Scientist: The target is a protein from Phocaeicola that contains an RNA polymerase sigma-70 region 2 domain, and our sequence may be just one domain of it. The binder is an antibody Fv.

Target: MDTTDDFDIKDLISELQANSKKAYTQLYNKYSALLYSFVFKLTKSDTLSQDIVQEAFIKIWINRKELSIDISIKSYLFHLVPNLQ

Starting design: VH: DVQLQESGPSLVKPSQTLSLTCSVTGDSITYGDWSWIRKFPGNRLEYMGYVGYRGRTYYNPSLKSRISITRDTSKNQYYLDLNSVTTEDTATYYCANLDDDYWGQGTLVTVSA VL: DIVLTQSPATLSVTPGNSVSLSCRASQSVLFFLHWYQQKSHESPRLLIKFALLRDSGIPSRFSGSGSGTDFTLSINSVETEDFGMYFCQQDLSHPYTFGGGTKLEIK

Computed backbone of the complex, before any changes:
Amino acid sequence: MDTTDDFDIKDLISELQANSKKAYTQLYNKYSALLYSFVFKLTKSDTLSQDIVQEAFIKIWINRKELSIDISIKSYLFHLVPNLQ
Amino acid sequence: DVQLQESGPSLVKPSQTLSLTCSVTGDSITYGDWSWIRKFPGNRLEYMGYVGYRGRTYYNPSLKSRISITRDTSKNQYYLDLNSVTTEDTATYYCANLDDDYWGQGTLVTVSA
Amino acid sequence: DIVLTQSPATLSVTPGNSVSLSCRASQSVLFFLHWYQQKSHESPRLLIKFALLRDSGIPSRFSGSGSGTDFTLSINSVETEDFGMYFCQQDLSHPYTFGGGTKLEIK
């Protein structure tokens, strides 16, 4: 996955803004487990952590047109976590 | 404020082409994906396809080469043509834009000899 | 094609009671799962988008949960205007598909 980066992060953001659900699925597959692990360290709750991860990814899709092409998707997702609590 | 209205025949004979028009007011069809969806007797819904920006189309493989969806942005209308219909094509046909949650009222088309 | 299986096919309820409707996908749709209500001779009406989010103007007694393959629409304290058909719909991948529906009827 990582060495076959068909989607550079800037390309990924651009494709998300063009409503690509394939690009969205690649984002989800790449970061969902990492974000879950981070959130679980904060919440100590499987159920709450799954909900927070889900809400973060829904927000990325809904707000995809407003993302900066220069932003790190990883940083954006991890930044959302404190605001979702 | 936005309205979609289906128009066309309510009765079509087998082997003919079913042709419907969706007239859109309150928003432009230039952008977005403008769909046709049908509901069979027994409440089964089928997504048929769309026409979008620059006339791009998607068609459900279940309809194969029988379906054509086109548009005329100057009239703010888009169209369904379904060829070689059979009685199994009897359904209520809706025009819709799922992303913005616009639906027409639906029109029943009966395919009968 | 992603198959959406709704259960039960019919749900009889006395107004005031709460109900849950199930939608199961044959493969993950993430949260690209939406719930519609359709009353007789009307167009579908969007209730819940992205599994969780009530559409504008939808009463708070409607709520959605789930992700991936298993989804639930909950109606707390069913009102007489809630009777009709309920469909789930996925738009993660083409062809977009609908569930077979659950008919909510008065007991």
């Amino acid at each position: 996955m990582d060495t076959t980066d068909d989607f550079d992060i800037k390309d990924l953001i651009s494709e998300l803004q063009a409503n690509s659900k394939k690009a969205y699925t690649q984002l989800y597959n790449k970061y969902s487990a990492l974000l879950y692990s981070f959130v679980f360290k904060l919440t100590k709750s499987d159920t709450l952590s799954q909900d927070i991860v889900q809400e973060a990814f829904i927000k990325i899709w809904i707000n995809r047109k407003e993302l900066s092409i220069d932003i790190s998707i990883k940083s954006y997702l991890f930044h959302l976590v404190p605001n979702l609590q | 404020d936005v309205q979609l209205q289906e128009s066309g025949p309510s009765l079509v004979k087998p082997s003919q082409t079913l042709s419907l028009t969706c007239s859109v007011t309150g928003d432009s069809i230039t952008y977005g994906d403008w769909s046709w969806i049908r509901k069979f007797p027994g409440n089964r819904l089928e997504y048929m396809g769309y026409v979008g920006y620059r006339g791009r189309t998607y068609y459900n493989p279940s309809l194969k080469s029988r379906i054509s969806i086109t548009r005329d942005t100057s009239k703010n209308q888009y169209y369904l043509d379904l060829n070689s219909v059979t009685t199994e094509d009897t359904a209520t046909y809706y025009c819709a834009n799922l992303d913005d949650d616009y639906w027409g009222q639906g029109t029943l088309v009966t395919v009968s000899a | 094609d992603i198959v959406l299986t709704q259960s039960p096919a019919t749900l009889s309820v006395t107004p005031g009671n709460s109900v849950s409707l199930s939608c199961r996908a044959s493969q993950s749709v993430l949260f690209f799962l939406h719930w519609y209500q359709q009353k007789s001779h009307e167009s579908p009406r969007l209730l819940i988008k992205f599994a969780l989010l009530r559409d504008s103007g939808i009463p708070s007694r409607f709520s959605g949960s789930g992700s991936g393959t298993d989804f639930t629409l909950s109606i707390n304290s069913v009102e007489t205007e809630d009777f009709g058909m309920y469909f789930c719909q996925q738009d993660l991948s083409h062809p977009y598909t609908f569930g077979g529906g659950t008919k909510l009827e008065i007991k």

Where is the site?

Colleague: On the target's helices, around Lys21 to Tyr28 and Gln54 to Ile62. Numbering runs sequentially along each chain, without an antibody scheme. Every structure and every effect on binding here is computed, not measured.

Scientist: Each mutant is built on the incumbent, the best design so far, and compared with it. What about light-chain Leu52→Met + Leu92→Gly? Leu52, in CDR-L2, packs against target Gln54 and Ile58, while Leu92, in CDR-L3, grazes Lys21 and Thr25.

Colleague: The pair is strongly disfavored by the calculation, and no reliable pose emerges. Methionine and glycine both add flexibility, which may loosen the loops, but their effects cannot be separated.

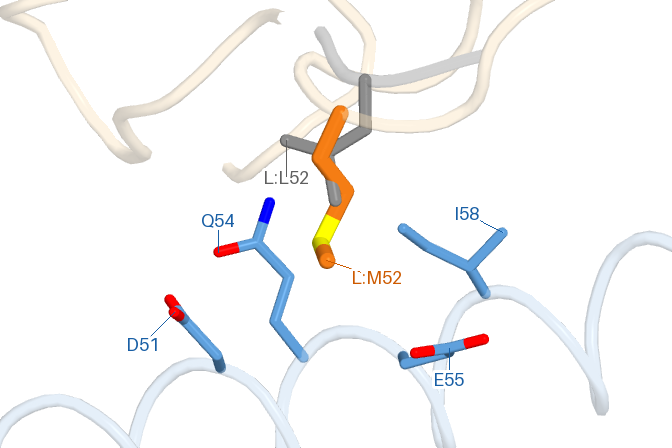
Light-chain Leu52→Met near target Gln54 and Ile58, with the old side chain gray, the new one orange and target residues blue. The close-ups each come from a single predicted structure, whose polar contacts are dashed; the text goes by what most predictions agree on, which may be fewer bonds.

Scientist: And light-chain Phe31→Leu + Leu52→Ile? Phe31, in CDR-L1, rests on target Gln54, Phe57 and Ile58, sharing Gln54 and Ile58 with Leu52.

Colleague: That underperforms in silico. Both replacements touch the same target residues as before, so the contacts do not explain the drop.

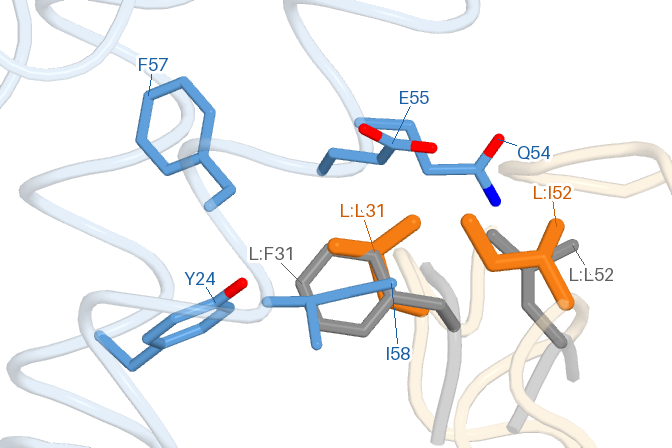
Light-chain Phe31→Leu + Leu52→Ile with target Gln54, Phe57 and Ile58.

Scientist: Suppose that ring against target Gln54, Phe57 and Ile58 gains a hydroxyl, with light-chain Phe31→Tyr?

Colleague: It underperforms by a wide margin, and the model cannot place the antibody with confidence. Perhaps there is no room for a longer ring.

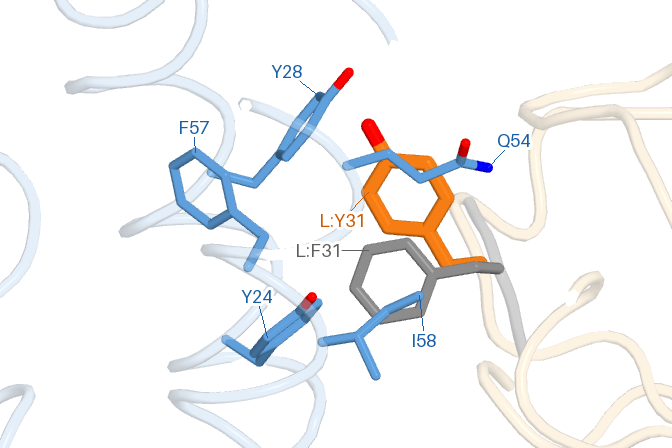
Light-chain Phe31→Tyr among target Gln54, Phe57 and Ile58.

Scientist: And light-chain Phe31→Ser, which removes the ring from that same patch?

Colleague: The calculation favors it, so Ser31 is carried forward. It gives up target Phe57, keeps Ile58 and hydrogen-bonds to Gln54. A small polar side chain seems to suit the glutamine's amide better than a bulky ring does.

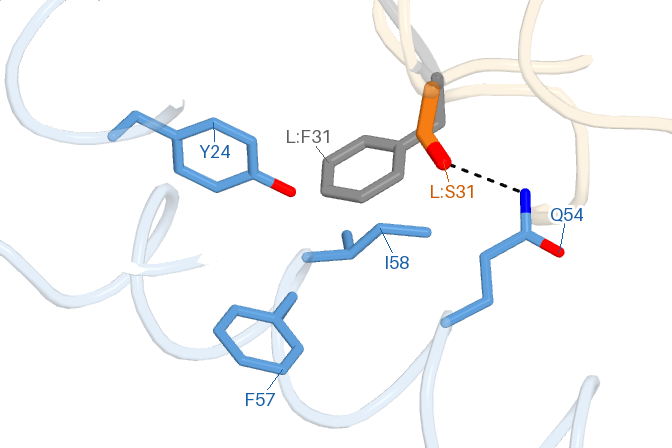
Light-chain Phe31→Ser beside target Gln54, Phe57 and Ile58.

Scientist: What of light-chain Phe32→Ile + Leu53→Phe? Phe32, in CDR-L1, lies against target Lys21, Tyr24 and Trp61. Leu53, in CDR-L2, only brushes Ile58 and Ile62.

Colleague: It is heavily disfavored, with no dependable pose. Isoleucine may be a poor substitute for a flat ring among the target's aromatics, though this pair alone cannot assign blame.

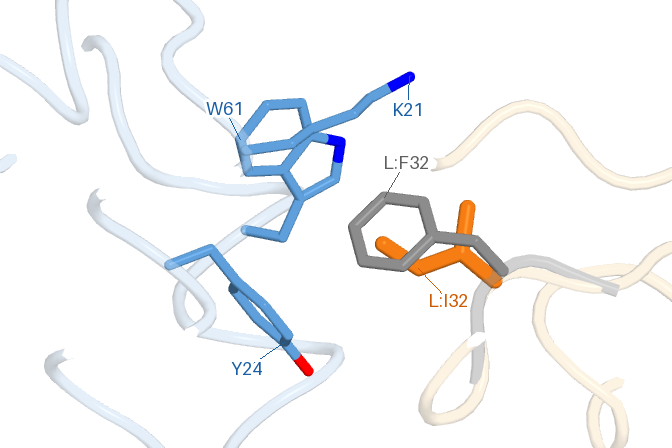
Light-chain Phe32→Ile, laid onto the earlier design's pose, with target Lys21, Tyr24 and Trp61.

Scientist: Light-chain Leu92 has little contact with target Lys21 and Thr25. How does Leu92→Tyr fare?

Colleague: It underperforms in silico. Tyr92 hydrogen-bonds to target Thr25, but Lys21 loses its salt bridge with light-chain Asp91 and its hydrogen bond with light-chain Tyr96. In this background the trade appears unprofitable.

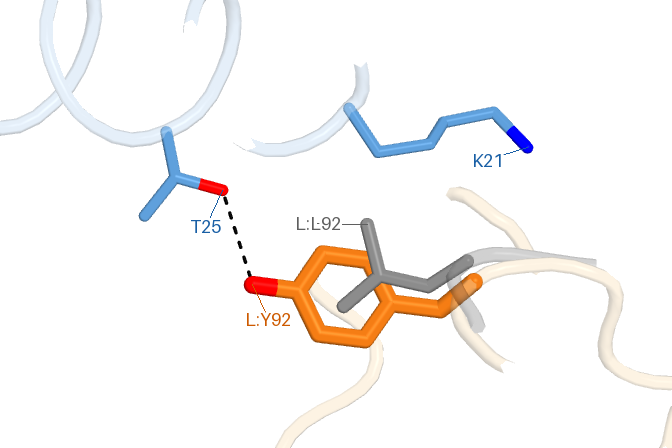
Light-chain Leu92→Tyr next to target Lys21 and Thr25.

Scientist: Take light-chain Leu30→Met + Phe50→Tyr. Leu30, in CDR-L1, sits on target Tyr24, Thr25 and Tyr28, and Phe50, in CDR-L2, covers Ile58, Trp61 and Ile62.

Colleague: The calculation disfavors the combination. Both positions keep their packing partners, and Tyr50 adds a hydrogen bond to target Trp61, so the contacts offer no explanation. Methionine's flexibility could be a cost.

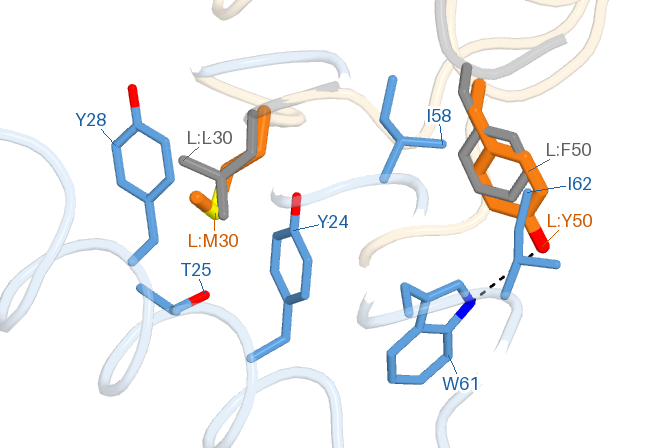
Light-chain Leu30→Met + Phe50→Tyr with target Tyr24, Tyr28, Ile58 and Trp61.

Scientist: What about light-chain Leu30→Tyr + Ser31→Lys? Leu30 meets target Tyr24, Thr25 and Tyr28, while Ser31 bonds to Gln54 and touches Ile58.

Colleague: It underperforms badly, leaving the pose uncertain. Enlarging neighboring residues together may crowd CDR-L1 against the helices.

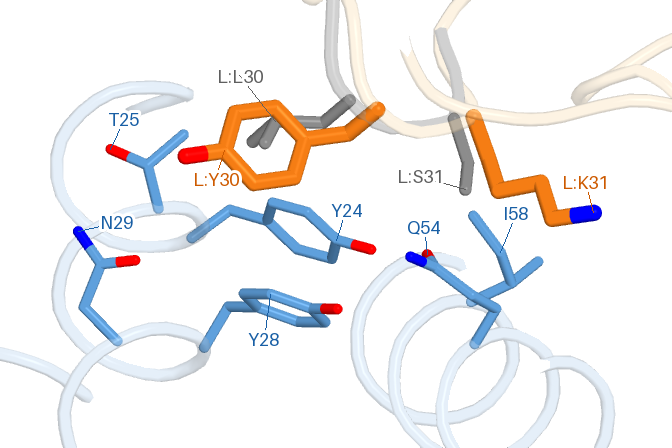
Light-chain Leu30→Tyr + Ser31→Lys near target Tyr24, Tyr28, Gln54 and Ile58.

Scientist: And light-chain Leu30→Trp + Asp91→Val? Leu30 has that same patch, and Asp91, in CDR-L3, holds target Lys21 through a salt bridge and a backbone hydrogen bond.

Colleague: This one is disfavored. Trp30 keeps target Thr25 and Tyr28 but loses Tyr24, and uncharged Val91 retains only the backbone bond. Light-chain Leu53 gains packing on target Glu55 and Ile58, and light-chain Leu92 a backbone bond to Lys21, but apparently these do not compensate.

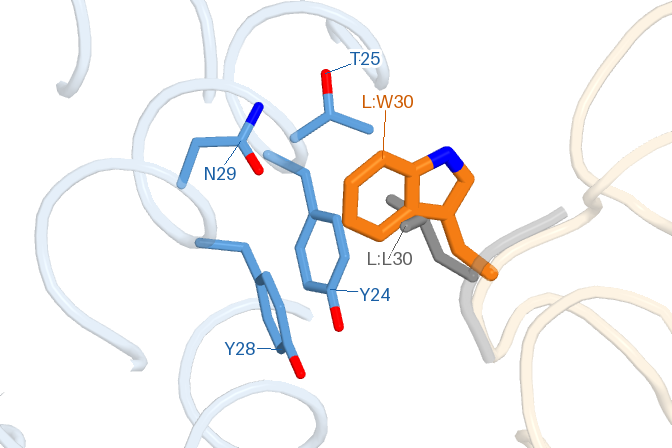
Light-chain Leu30→Trp with target Tyr24, Thr25 and Tyr28.

Scientist: How about light-chain Phe50→His + Leu53→Trp? Phe50 lies across target Ile58, Trp61 and Ile62, with Leu53 just skimming the isoleucines.

Colleague: The calculation disfavors it sharply and finds no convincing pose. Histidine may be too polar for this hydrophobic patch, or tryptophan too large for its edge.

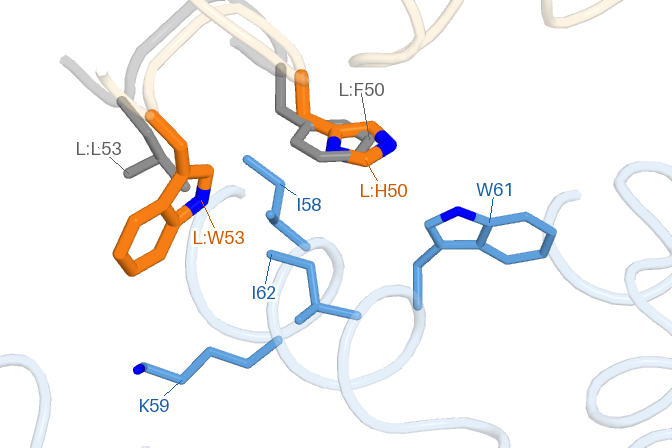
Light-chain Phe50→His + Leu53→Trp by target Ile58, Trp61 and Ile62.

Scientist: Consider light-chain Leu30→Gln + Phe32→Ile. Both old residues touch target Tyr24, with Leu30 also on Thr25 and Tyr28, and Phe32 on Lys21 and Trp61.

Colleague: It underperforms severely, without a trustworthy placement. Making one residue polar and removing the other's ring probably erodes the hydrophobic packing around target Tyr24.

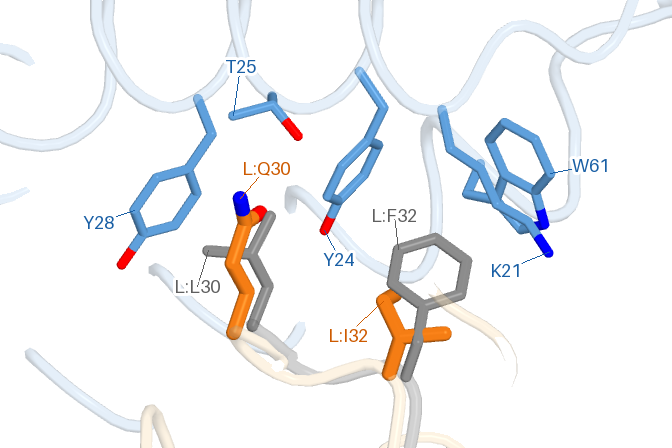
Light-chain Leu30→Gln + Phe32→Ile, laid onto the earlier design's pose, with target Tyr24, Tyr28 and Trp61.

Scientist: What happens with light-chain Ser31→Thr + Tyr96→Phe? Ser31 bonds to target Gln54 and contacts Ile58, and Tyr96, in CDR-L3, hydrogen-bonds to Lys21.

Colleague: Conservative as it looks, it is strongly disfavored, and the pose becomes unreliable. Phenylalanine lacks tyrosine's hydrogen-bonding hydroxyl, and threonine's extra methyl may fit poorly. Either could be responsible.

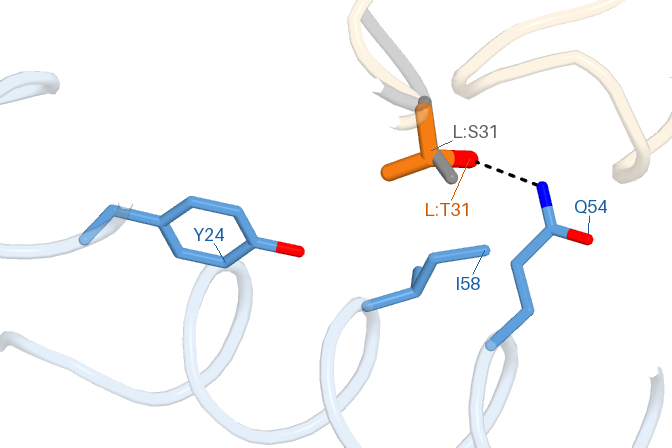
Light-chain Ser31→Thr near target Gln54 and Ile58.

Scientist: And light-chain Phe32→Leu alone, replacing the ring that meets target Lys21, Tyr24 and Trp61?

Colleague: It falls far below the incumbent in silico, with no confident placement. Here the effect is isolated. Hydrophobicity alone seems insufficient, and phenylalanine's flat shape probably matters against the target's rings.

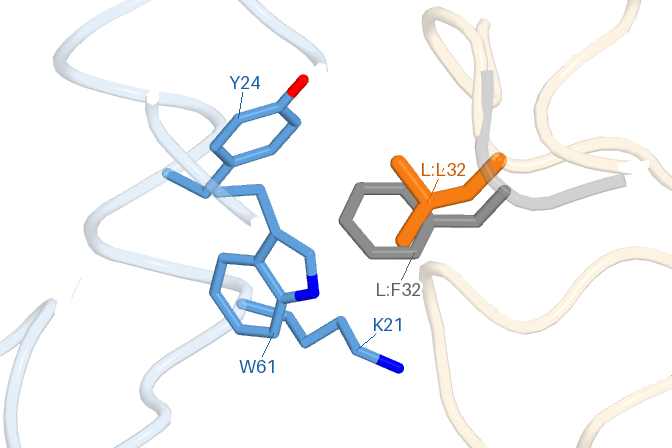
Light-chain Phe32→Leu among target Lys21, Tyr24 and Trp61.

Scientist: Then light-chain Phe50→Glu + Asp91→Glu? Phe50 packs against target Ile58, Trp61 and Ile62, and Asp91 pairs with Lys21.

Colleague: The calculation weighs heavily against it and settles on no credible pose. Burying a carboxylate on a hydrophobic patch is usually costly, though the longer acid at 91 may contribute.

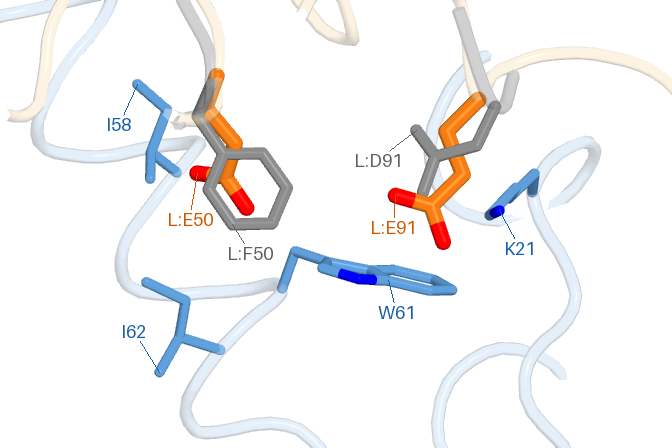
Light-chain Phe50→Glu + Asp91→Glu, laid onto the earlier design's pose, with target Lys21, Ile58, Trp61 and Ile62.

Scientist: What of light-chain Phe32→Tyr + Leu92→Phe? Phe32 contacts target Lys21, Tyr24 and Trp61, while Leu92 lightly touches Lys21 and Thr25.

Colleague: It underperforms greatly, and the docking is uncertain. Position 32 may lack room for a hydroxyl, but the added ring at 92 clouds that reading.

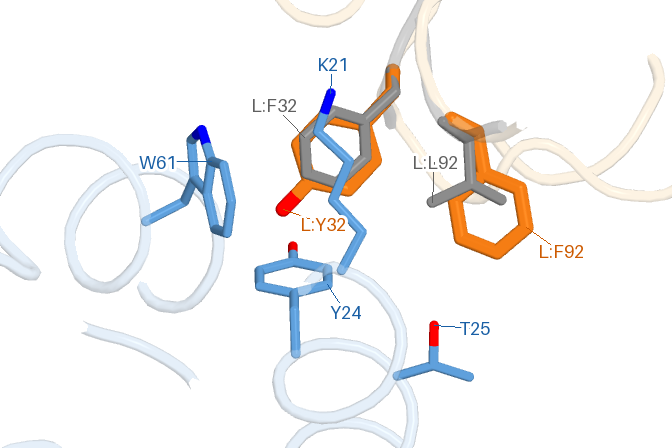
Light-chain Phe32→Tyr + Leu92→Phe, laid onto the earlier design's pose, with target Lys21, Tyr24, Thr25 and Trp61.

Scientist: And light-chain Leu53→Phe by itself, where leucine hardly reaches target Ile58 and Ile62?

Colleague: It is disfavored, although Phe53 packs on target Ile58 and light-chain Ser67 gains contact with Gln54. The contacts do not say why. The drop is smaller than when Phe32→Ile accompanies it, which again points to the value of light-chain Phe32.

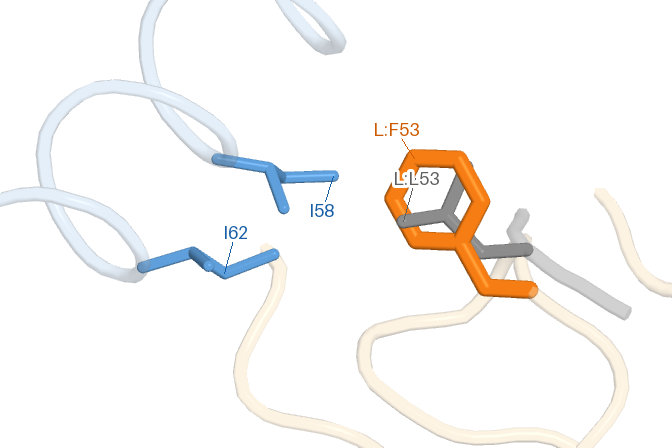
Light-chain Leu53→Phe beside target Ile58 and Ile62.

Scientist: How does heavy-chain Asp99→Glu + light-chain Phe50→Tyr do? Asp99, in CDR-H3, has no steady target contact, and Phe50 rests on target Ile58, Trp61 and Ile62.

Colleague: It outperforms the incumbent in silico, and both mutations are kept. Glu99 forms a salt bridge with target Arg64, plausibly through its longer reach. Tyr50 preserves the ring's packing and hydrogen-bonds to Trp61. Since Tyr50 is disfavored alongside light-chain Met30, the partner mutation seems to matter, and neither change here earns sole credit.

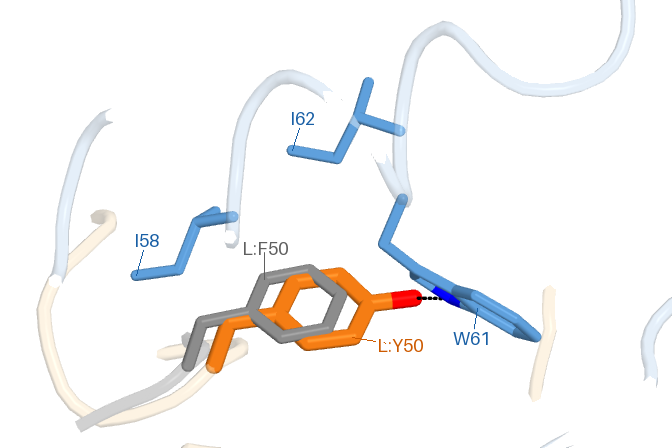
Light-chain Phe50→Tyr with target Ile58, Trp61 and Ile62.

Scientist: And heavy-chain Tyr53→Glu + light-chain Leu92→Tyr? Tyr53, in CDR-H2, makes no lasting contact with the target, and Leu92 now packs on target Lys21.

Colleague: The calculation favors this pair, making it the incumbent. Tyr92 packs on target Lys21 and hydrogen-bonds to Thr25, while light-chain Asp91 loses its salt bridge. Glu53 has no steady contact either. Leu92→Tyr alone underperforms in the earlier background, so the gain may depend on Glu53 or on the intervening mutations. The contacts cannot settle which.

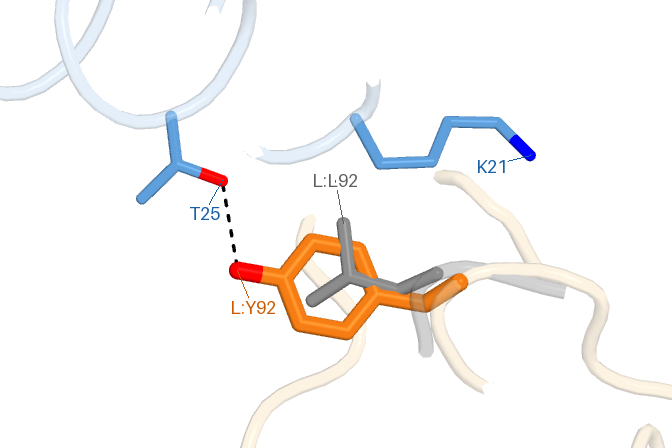
Light-chain Leu92→Tyr against target Lys21 and Thr25.

Scientist: Which design is best overall?

Colleague: That one, with light-chain Phe31→Ser + Phe50→Tyr + Leu92→Tyr and heavy-chain Tyr53→Glu + Asp99→Glu. It far outperforms the start in silico, and its predicted interface is confident.

Final design: VH: DVQLQESGPSLVKPSQTLSLTCSVTGDSITYGDWSWIRKFPGNRLEYMGYVGERGRTYYNPSLKSRISITRDTSKNQYYLDLNSVTTEDTATYYCANLEDDYWGQGTLVTVSA VL: DIVLTQSPATLSVTPGNSVSLSCRASQSVLSFLHWYQQKSHESPRLLIKYALLRDSGIPSRFSGSGSGTDFTLSINSVETEDFGMYFCQQDYSHPYTFGGGTKLEIK

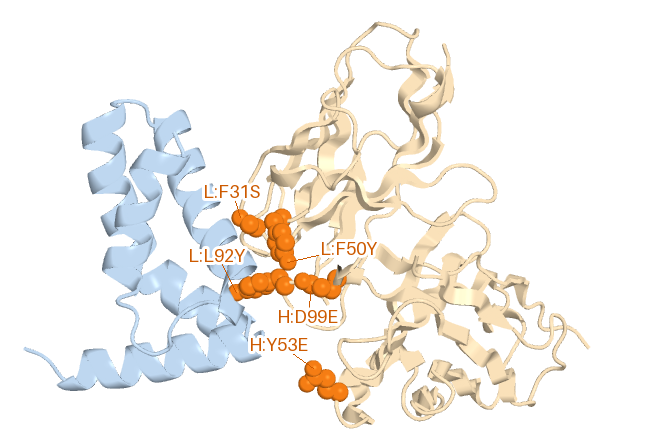
The whole final complex, with the target pale blue, the binder pale orange and side chains that differ from the start as orange spheres.

Scientist: So what does this target want from a binder?

Colleague: The predictions favor an interface carried by the light chain. Its Phe32 belongs against target Lys21, Tyr24 and Trp61, and its position 50 suits a phenylalanine or tyrosine ring over Ile58, Trp61 and Ile62. Light-chain leucines remain preferred at 30, on target Tyr24, Thr25 and Tyr28, and at 52 and 53, on Ile58, although most of their replacements come paired with other mutations.

Polar contacts surround that packing. Target Gln54 hydrogen-bonds to the small light-chain Ser31 and to the backbone of light-chain framework Gly66. Target Lys21 bonds to the backbone of light-chain Asp91, and Thr25 to light-chain Tyr92, which is favored only in combination. The heavy-chain glutamates belong to favored pairs, but the Glu99 bridge to target Arg64 is not among the final design's main contacts.

On the light chain, the predictions argue against aliphatic residues at 32 and bulk at 31 or 53, and less cleanly against histidine or glutamate at 50. They also show that an added contact is no guarantee of better predicted binding.